# Design review: a nanobody against the ABM domain-containing protein

The target is an ABM domain-containing protein, and the binder is a nanobody. All structures and binding effects described here were computed, and none has been measured.

Target sequence: MDGTGRIGRLMMMRAQPGRGSELADALVRVAEGLRGFPGCELYLVSQDRSAPDTVRVTEVWADEAAAQAALAAPAADSTAPSVNDVLAMLAGPPERVDVVPLGGVGAGDAGR
Starting nanobody: EVQLVESGGGLVQAGGSLRLSCVASGITDGLEYPAWYRQPPGNERDWVATIEKGKKKYADSVKGRFTVSRDNAKNTLYLQMNSLEPEDTATYYCWDPRRNIWGQGTLVTVSS

Computed backbone of the complex, before any changes:
Amino acid sequence: MDGTGRIGRLMMMRAQPGRGSELADALVRVAEGLRGFPGCELYLVSQDRSAPDTVRVTEVWADEAAAQAALAAPAADSTAPSVNDVLAMLAGPPERVDVVPLGGVGAGDAGR
Amino acid sequence: EVQLVESGGGLVQAGGSLRLSCVASGITDGLEYPAWYRQPPGNERDWVATIEKGKKKYADSVKGRFTVSRDNAKNTLYLQMNSLEPEDTATYYCWDPRRNIWGQGTLVTVSS
């Protein structure tokens, strides 16, 4: 309802064996780099309890343009890992499910 | 609608060279940070190379032998593969992370 144009992404990333915590730490640093970024409503990093080398990211963006802007942003002063740095830690490609955020508690304050 | 089509695969003797192409259709501005992956027989897809904001990065196993490049006017990503080894045998895929789409793959077989 309140999420006209809002988009969500459910990411699953499998680290190379034994590198799950390293990947999770890197993704938390990516999340810290998004603090205050326009249109970033949620970027939550979670490590799978039953498969510690699997790390999941739940994303909510105000719209596609906000998500694209974050991806295209200059990396100049960021200490966050690059896309290449993350990809190099993985056992295979990231998996992405595009979703429509419908609402909930803790996912942005704008409409609930 | 965006589609990626890989070509240039084939059979080559060890020590030889091949150039792979990935042509993107349905876009006007080129690919931002496309990636090459490869899937050896019976294995998962492994990251090979990417161009991110003008920077080129490579998996350790291919550094010095493979070169990624692109021609934005043709919306084409290239992978020049030199000094090929039997362990380079795989289906090679290009990936557009922005749109989360893959090409169909092109098979490279390196014979000893």

## Trial 1: K53L

Residues are numbered sequentially along each chain, not by an antibody scheme. Lys53 sits in the binder's CDR2. In the starting design, the first current lead, its side chain packed against the target's Ala72 and hydrogen-bonded to the backbone of Ala73. The mutation put Leu there.

K53L was predicted to impair binding, so the starting design remained the current lead. The model did not settle on a confident placement for the variant, so it shows no new contacts to compare. A likely reason is that Leu, being nonpolar, cannot replace the hydrogen bond Lys made to the target backbone.

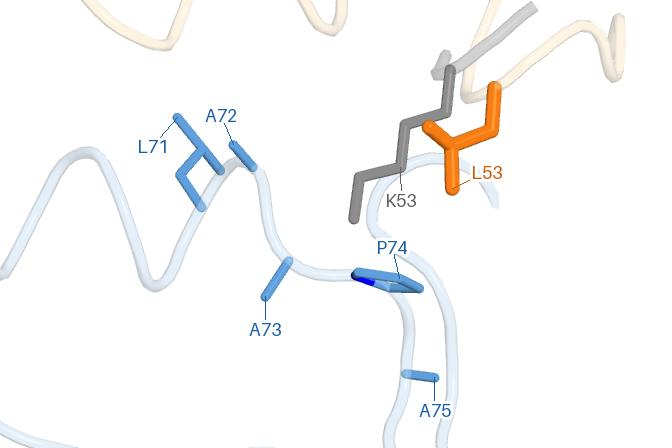
K53L, with the old Lys in gray, the new Leu in orange and the target's Leu71, Ala72, Ala73, Pro74 and Ala75 in blue. Only one of the repeated predictions is pictured each time, with dashes for its possible hydrogen bonds; some don't hold up in repeat predictions, and the text doesn't count them.

## Trial 2: T50W, K55S, K57E

Three CDR2 mutations were made together on the starting design. Thr50 packed on the target's Asn84, and Lys55 only grazed that same residue. Lys57 also packed on Asn84 and formed a salt bridge with Asp85.

Predicted binding was far weaker, and the current lead stayed in place. No reliable pose emerged for the triple variant. One plausible contributor is K57E, which would set a negative charge near the negative Asp85 in place of an attractive pair. Because the three mutations came together, however, the loss cannot be assigned to any one of them.

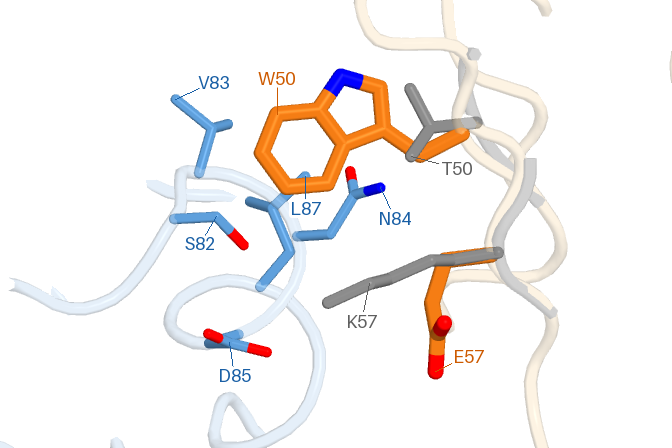
T50W and K57E laid onto the earlier design's pose, with the target's Ser82, Val83, Asn84, Asp85 and Leu87.

## Trial 3: K53R

This trial returned to Lys53, which packed on the target's Ala72 and hydrogen-bonded to the backbone of Ala73. Here Arg took its place, keeping the positive charge on a larger side chain.

K53R was predicted to bind about as well as the current lead, which was kept. The Arg side chain hydrogen-bonded to the backbone of the target's Leu71, Ala72 and Ala73 and packed on Pro74, while the binder's Glu32 gained packing on Ala72. Both residues are charged and can hydrogen-bond to the target backbone, which probably explains why they were interchangeable. The additional contacts brought no clear predicted gain.

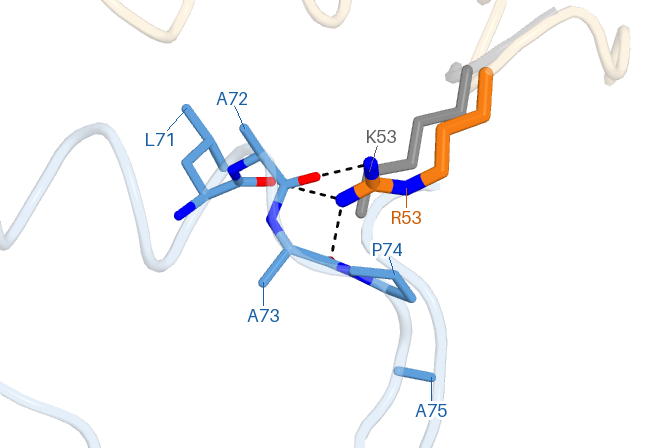
K53R beside the target's Leu71, Ala72, Ala73, Pro74 and Ala75.

## Trial 4: E52R

Glu52, in CDR2, was one of the most connected residues in the current lead. It packed on the target's Ser82, Val83 and Asn84, and its side chain hydrogen-bonded to the backbone of Val83 and Asn84. The mutation replaced it with Arg, reversing the charge.

The variant underperformed in silico by a wide margin, and the lead was unchanged. Its position on the target could not be modelled with confidence. The likely problem is the loss of Glu's negatively charged group, which had been engaged with the target backbone.

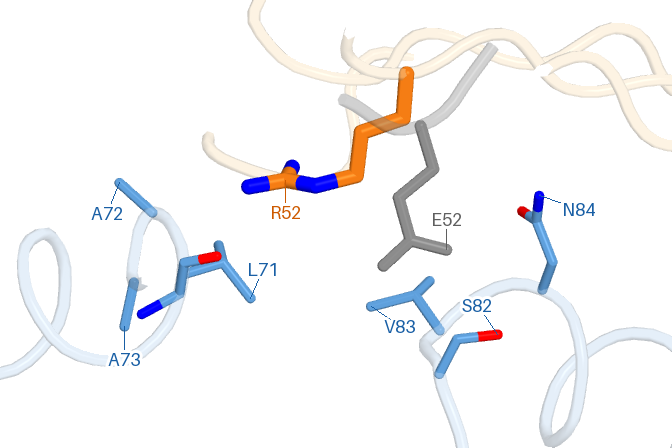
E52R laid onto the earlier design's pose, with the target's Leu71, Ala72, Ala73, Ser82, Val83 and Asn84.

## Trial 5: K53M

Lys53 was exchanged again, this time for Met, a long but uncharged side chain. The Lys being replaced still packed on the target's Ala72 and hydrogen-bonded to the backbone of Ala73.

K53M was expected to reduce affinity, and the starting design continued as the current lead. As with Leu, the prediction gave no dependable pose. Met has length but no charge and no strong hydrogen-bonding group, so length alone is probably not enough at this position.

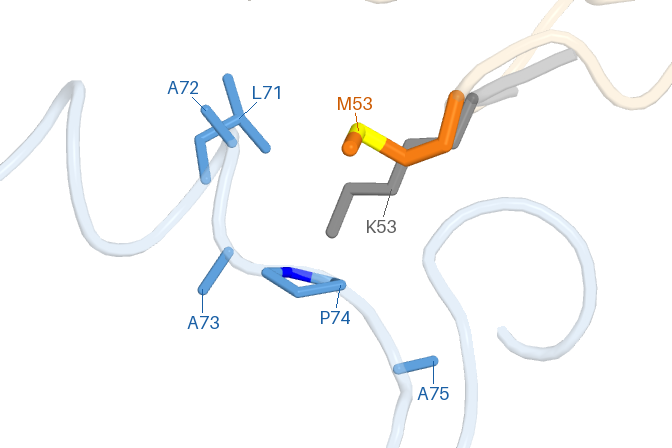
K53M beside the target's Leu71, Ala72, Ala73, Pro74 and Ala75.

## Trial 6: P97T

Pro97 lies in CDR3 and made only slight contact with the target's Arg96. The mutation replaced it with Thr, which is small and polar.

Predicted binding was essentially unchanged, and the current lead was retained. Thr97 lightly touched Val83 and Arg96, and the binder's Thr50 gained a hydrogen bond to Asn84. Neither residue was strongly engaged at position 97, which fits the flat result.

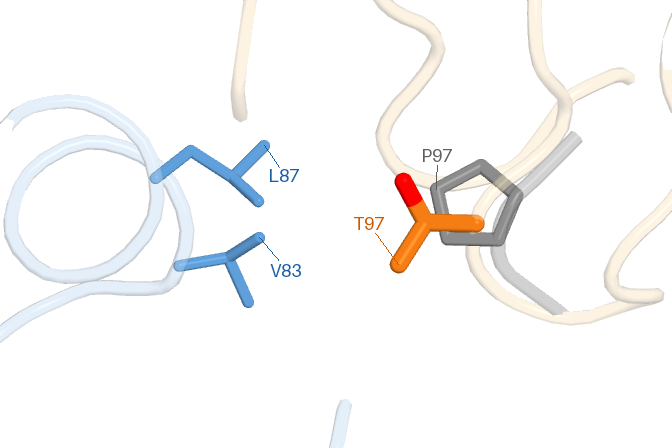
P97T beside the target's Val83 and Leu87.

## Trial 7: E52N

Asn now replaced Glu52, whose side chain packed on the target's Ser82, Val83 and Asn84 and bonded to the backbone of the last two. Asn is polar like Glu, but shorter and uncharged.

E52N was predicted to weaken binding severely, so the lead did not change. Once more there was no trustworthy pose. Polarity alone apparently does not suffice here, and the missing negative charge, the shorter reach or both may be to blame.

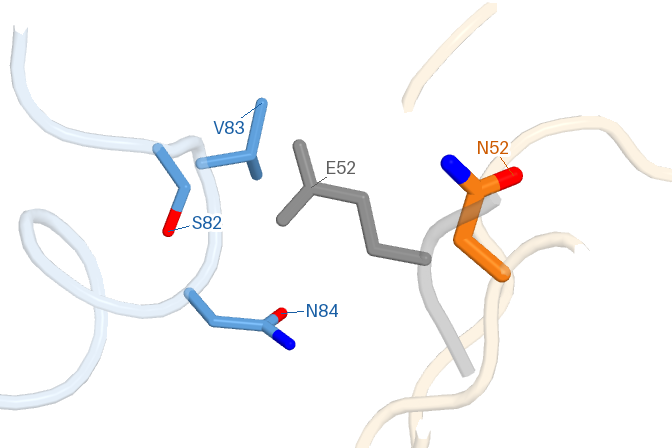
E52N laid onto the earlier design's pose, with the target's Ser82, Val83 and Asn84.

## Trial 8: K57H

Lys57 packed on the target's Asn84 and paired with the negative Asp85. The mutation introduced His, an aromatic side chain that carries at most a partial positive charge near neutral pH.

The computed outcome was about level with the current lead, which was kept. His57 packed on Asn84 and hydrogen-bonded to it, but the salt bridge to Asp85 was gone. The binder's Glu52 also lost its hydrogen bonds to the backbone of Val83 and Asn84. The new bond to Asn84 may have offset part of what was lost.

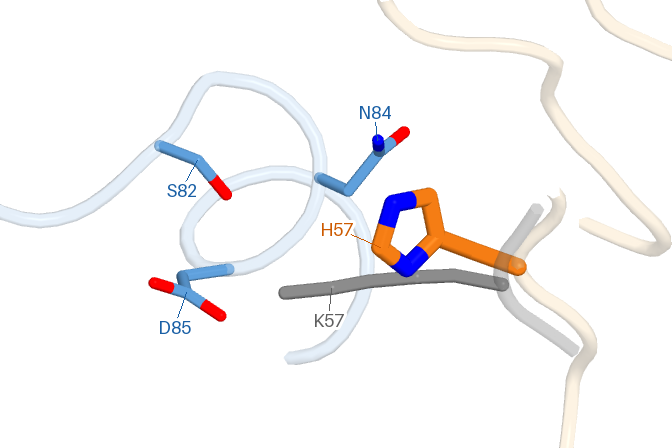
K57H beside the target's Ser82, Asn84 and Asp85.

## Trial 9: K56I

Lys56, also in CDR2, had no steady contact with the target in the current lead. The mutation exchanged its charged side chain for the nonpolar Ile.

K56I was predicted to improve binding, and the design carrying it became the current lead. Ile56 itself only brushed Asn84. Nearby, the binder's Thr50 gained a hydrogen bond to Asn84, while Glu52 lost its packing on that residue. These modest shifts do not clearly explain the gain.

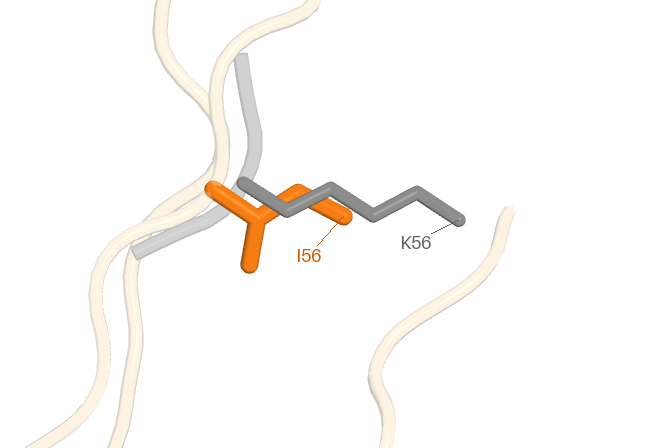
K56I, with no target residue close enough to be drawn.

## Trial 10: Y33E, T50G, R98V

Three mutations were added to the K56I design. Tyr33, in CDR1, packed on the target's Leu71 and Val83, and its side chain hydrogen-bonded to the backbone of Leu71. Thr50 hydrogen-bonded to Asn84 and packed on Asn84 and Leu87. Arg98, in CDR3, hydrogen-bonded to Gln68 and packed on Gln68 and Leu71.

The combination was predicted to be about equal to the current lead, so none of its mutations was carried forward. Glu33 barely reached Leu71, the backbone of Gly50 hydrogen-bonded to Asn84, and Val98 kept packing on Gln68. Elsewhere in the binder, Trp47 gained packing on Asn84, and Lys53 gained packing on Ala73 and a bond to the backbone of Leu71. Those gains may have balanced the losses, but the trial cannot separate the three effects.

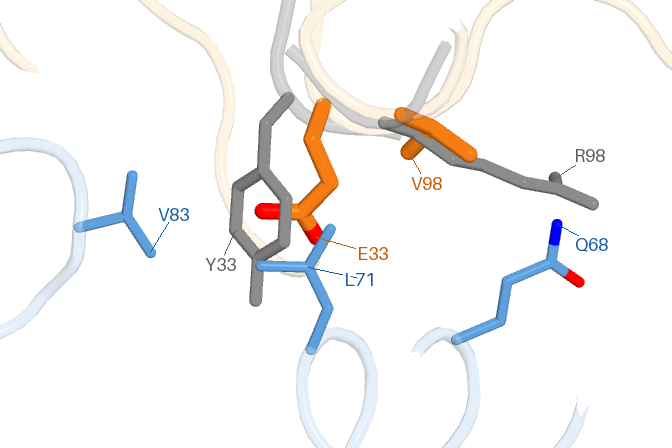
R98V and Y33E beside the target's Gln68, Leu71 and Val83.

## Trial 11: P97T

The Pro97 to Thr mutation was repeated, now on the K56I design. Pro97 still made only marginal contact with the target's Arg96.

No meaningful change in binding was predicted, and the current lead stood. Thr97 had no steady contact with the target. With so little contact before or after the swap, a neutral result is unsurprising.

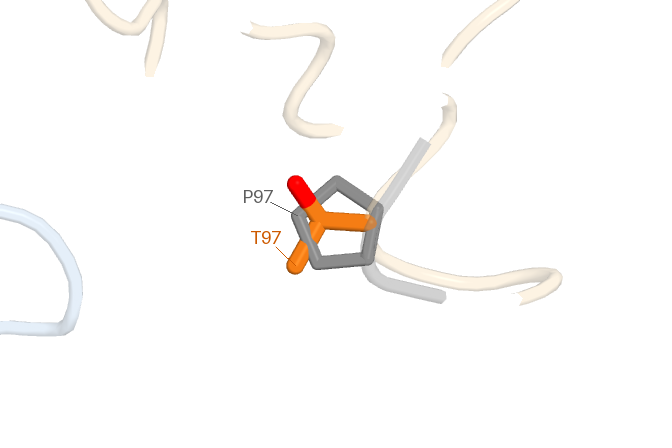
P97T, with no target residue close enough to be drawn.

## Trial 12: T50S

Thr50 hydrogen-bonded to the target's Asn84 and packed on Asn84 and Leu87. The mutation to Ser kept the hydroxyl group and removed one methyl group.

T50S outperformed the current lead in silico by a large margin, and the design with K56I and T50S became the new lead. Ser50 kept the hydrogen bond to Asn84 but not the packing, while the backbone of the binder's Lys55 gained its own hydrogen bond to Asn84. The smaller side chain may let CDR2 sit better against the target, though the contacts alone do not account for so large a gain.

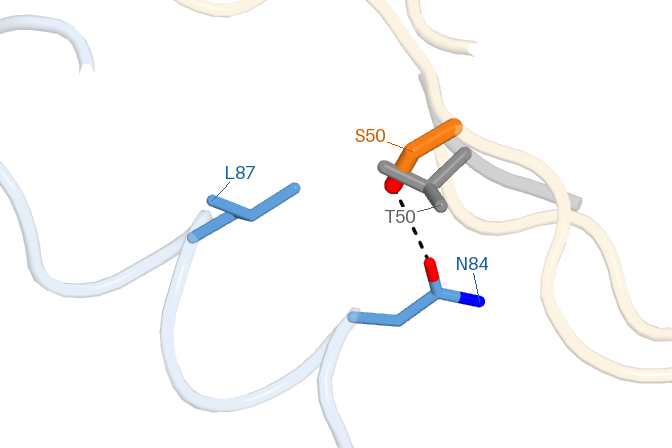
T50S beside the target's Asn84 and Leu87.

## Trial 13: Y33E, S50W, R98P

Three mutations were tried together on the new lead. Tyr33 packed on the target's Leu71 and hydrogen-bonded to its backbone. Ser50 hydrogen-bonded to Asn84, and Arg98 both packed on and hydrogen-bonded to Gln68.

The triple variant was predicted to bind far less well, and the lead was kept. No confident arrangement of the complex was found. The bulk of Trp in place of Ser is one possible cause, but Glu33 and Pro98 also removed established side chains, and the trial does not isolate any of them.

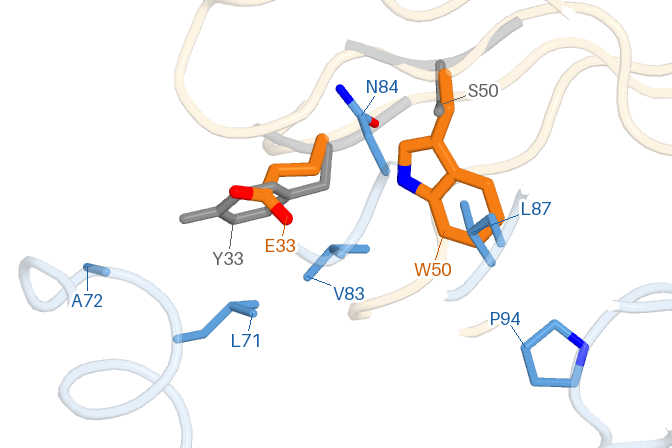
S50W and Y33E laid onto the earlier design's pose, with the target's Leu71, Ala72, Val83, Asn84, Leu87 and Pro94.

## Trial 14: R98Q

Arg98 packed on the target's Gln68 and hydrogen-bonded to it. The mutation gave this CDR3 position a Gln, which is polar but uncharged.

R98Q was expected to leave affinity about where it was, and the current lead did not change. Gln98 packed on Leu71 instead, and the hydrogen bond to Gln68 was absent from the model. Arg98 had no acidic partner on the target, so losing its charge probably cost little.

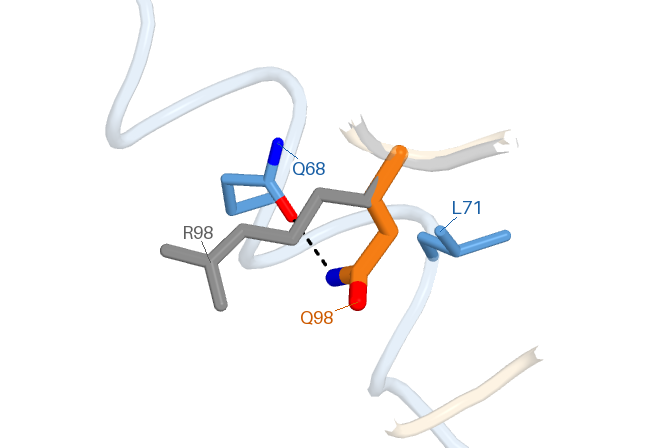
R98Q beside the target's Gln68 and Leu71.

## Trial 15: G30S

Gly30, in CDR1, had no steady contact with the target. The mutation to Ser added a small polar side chain.

The prediction showed no clear difference from the current lead, which was retained. Ser30 made no steady contact either, so the absence of an effect is consistent with a position outside the working interface.

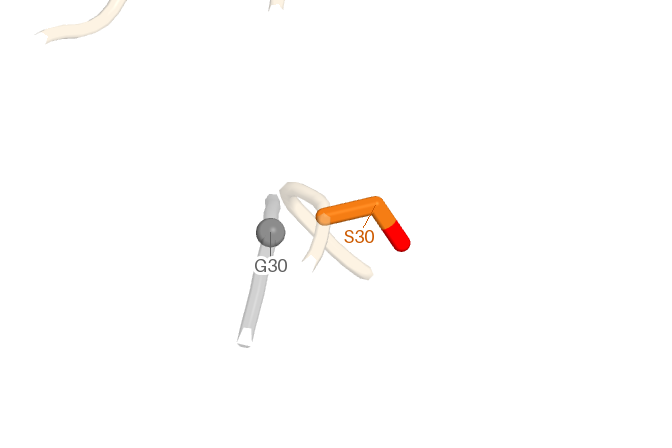
G30S, with no target residue close enough to be drawn.

## Trial 16: E52Y

In the current lead, Glu52 hydrogen-bonded to the side chain of the target's Ser82 and to the backbone of Val83 and Asn84, and it packed on Ser82 and Val83. The mutation brought in Tyr, which is larger, aromatic and uncharged.

Predicted binding was far weaker, leaving the lead as it was. The variant had no well-defined pose. Tyr adds aromatic surface, but it lacks the negative charge of Glu, which is probably what this polar patch favors.

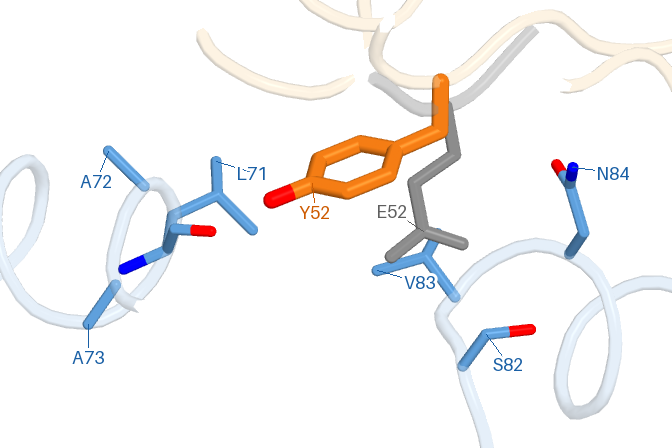
E52Y laid onto the earlier design's pose, with the target's Leu71, Ala72, Ala73, Ser82, Val83 and Asn84.

## Trial 17: G30S, P97F, R98Q

Three mutations were combined on the K56I and T50S design. Gly30 had no steady target contact, Pro97 barely met Arg96, and Arg98 packed on and hydrogen-bonded to Gln68.

The combination was predicted to strengthen binding, and all three mutations were carried into the new lead. Phe97 packed on the target's Leu71 and Val83. Gln98 hydrogen-bonded to Gln68 and packed on Gln68 and Leu71, Ser30 remained without steady contact, and the binder's Lys53 lost its packing on Ala72. G30S and R98Q had each been neutral alone on the same parent, which points toward Phe97 and its nonpolar contacts. P97F was not tested alone, however, so a joint effect remains possible.

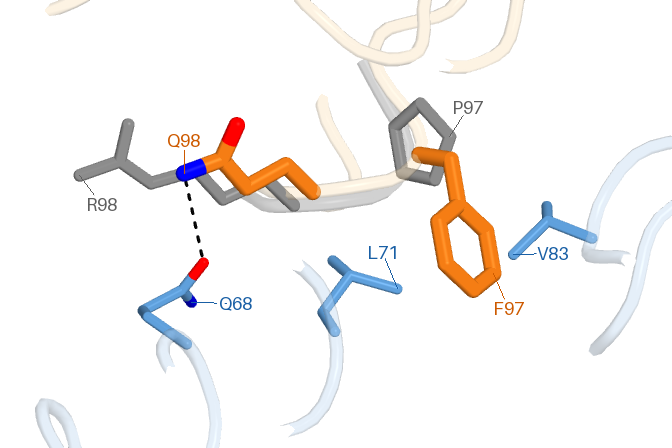
R98Q and P97F beside the target's Gln68, Leu71 and Val83.

## Trial 18: Y33L, I51G, F97L

Three mutations were made on the updated lead. Tyr33 packed on the target's Leu71 and hydrogen-bonded to its backbone, Ile51 in CDR2 lightly touched Asn84, and Phe97 packed on Leu71 and Val83.

The variant was predicted to bind less well than the current lead, which was kept. Leu33 still packed on Leu71 but lost the hydrogen bond, Gly51 made the same light contact as Ile, and Leu97 packed on Leu71 and Leu87. The binder's Lys53 regained packing on Ala72 but lost a bond to its backbone, and Lys57 lost packing on Ala88. The missing Tyr33 hydrogen bond may have contributed, but the trial does not isolate the cause.

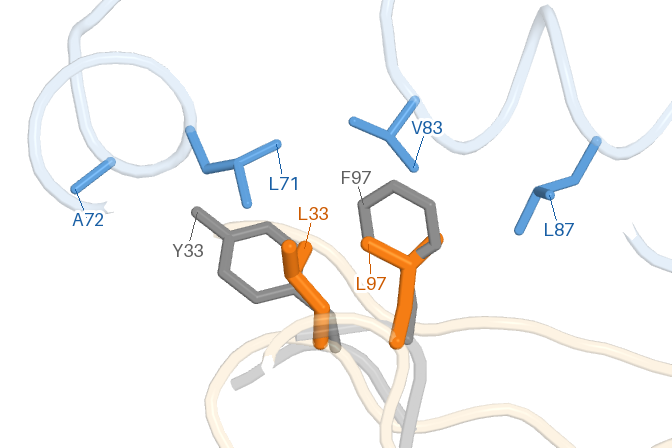
F97L and Y33L beside the target's Leu71, Ala72, Val83 and Leu87.

## Trial 19: E52R

Arg was tested again at position 52, this time on the lead containing Phe97 and Gln98. Glu52 still hydrogen-bonded to Ser82 and to the backbone of Val83 and Asn84, and packed on Ser82 and Val83.

E52R was predicted to impair binding, and the lead was not replaced. This time the model placed the variant: Arg52 hydrogen-bonded to the backbone of Leu71 and packed on Val83, while the backbone of Ser50 gained a hydrogen bond to Asn84. These contacts probably did not make up for Glu's bonds to Ser82, Val83 and Asn84.

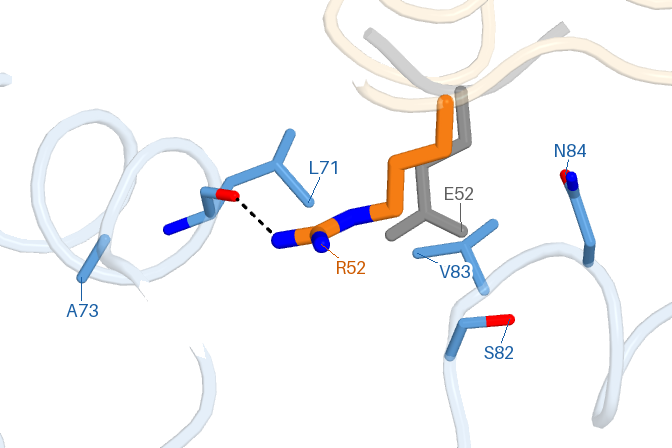
E52R beside the target's Leu71, Ala73, Ser82, Val83 and Asn84.

## The best design

The best design overall came from trial 17. It differs from the start by G30S, T50S, K56I, P97F and R98Q, and its predicted binding is far stronger than that of the starting nanobody.

Final nanobody: EVQLVESGGGLVQAGGSLRLSCVASGITDSLEYPAWYRQPPGNERDWVASIEKGKIKYADSVKGRFTVSRDNAKNTLYLQMNSLEPEDTATYYCWDFQRNIWGQGTLVTVSS

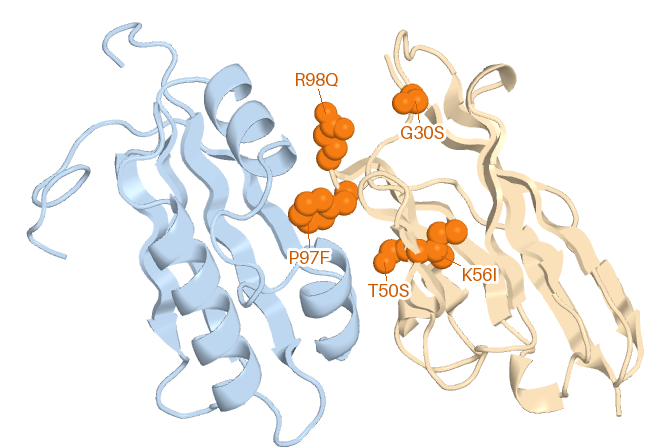
The whole final complex, with the target in pale blue, the binder in pale orange and the side chains that differ from the start as orange spheres.

## What this target wants from a binder

The predictions most clearly favor Glu at position 52, where it meets the target's Ser82, Val83 and Asn84. Arg, Asn and Tyr all lost there, so it is best left alone. Position 53 favors a basic side chain that can bond to the target backbone around Ala72 and Ala73. Lys and Arg were about equal, while Leu and Met were worse.

Position 50, facing Asn84, favors a small side chain. Ser was far better than Thr, and Gly was tolerated within a combination. Trp appeared only in two heavily losing combinations, so it is a reasonable choice to avoid but not a proven culprit. At position 57, Lys and His were comparable near Asn84 and Asp85. Glu there is suspect on charge grounds, though it was tested only alongside other mutations.

Around the target's Leu71 and Val83, the predictions favor an aromatic residue at position 97, with the caution that Phe arrived with two other changes. Thr was neutral in place of Pro. Position 98, beside Gln68, accepts Arg or Gln, while Pro appeared only in a losing combination. Tyr33 is worth keeping for its contacts with Leu71, although Glu was tolerated there in one combination and its replacements were never tested singly.

Ile at position 56 helped without a clear contact to explain it, and position 30 appears free to vary between Gly and Ser. The remaining contacts were never mutated, so their importance is only inferred. Tyr37, Arg45 and Trp102 pack on Pro93, Trp47 on Leu87 and Ala88, Trp95 on Leu87 and Pro94, and Asn100 on Arg96, while Glu44 pairs with Arg14. Keeping them is the cautious choice.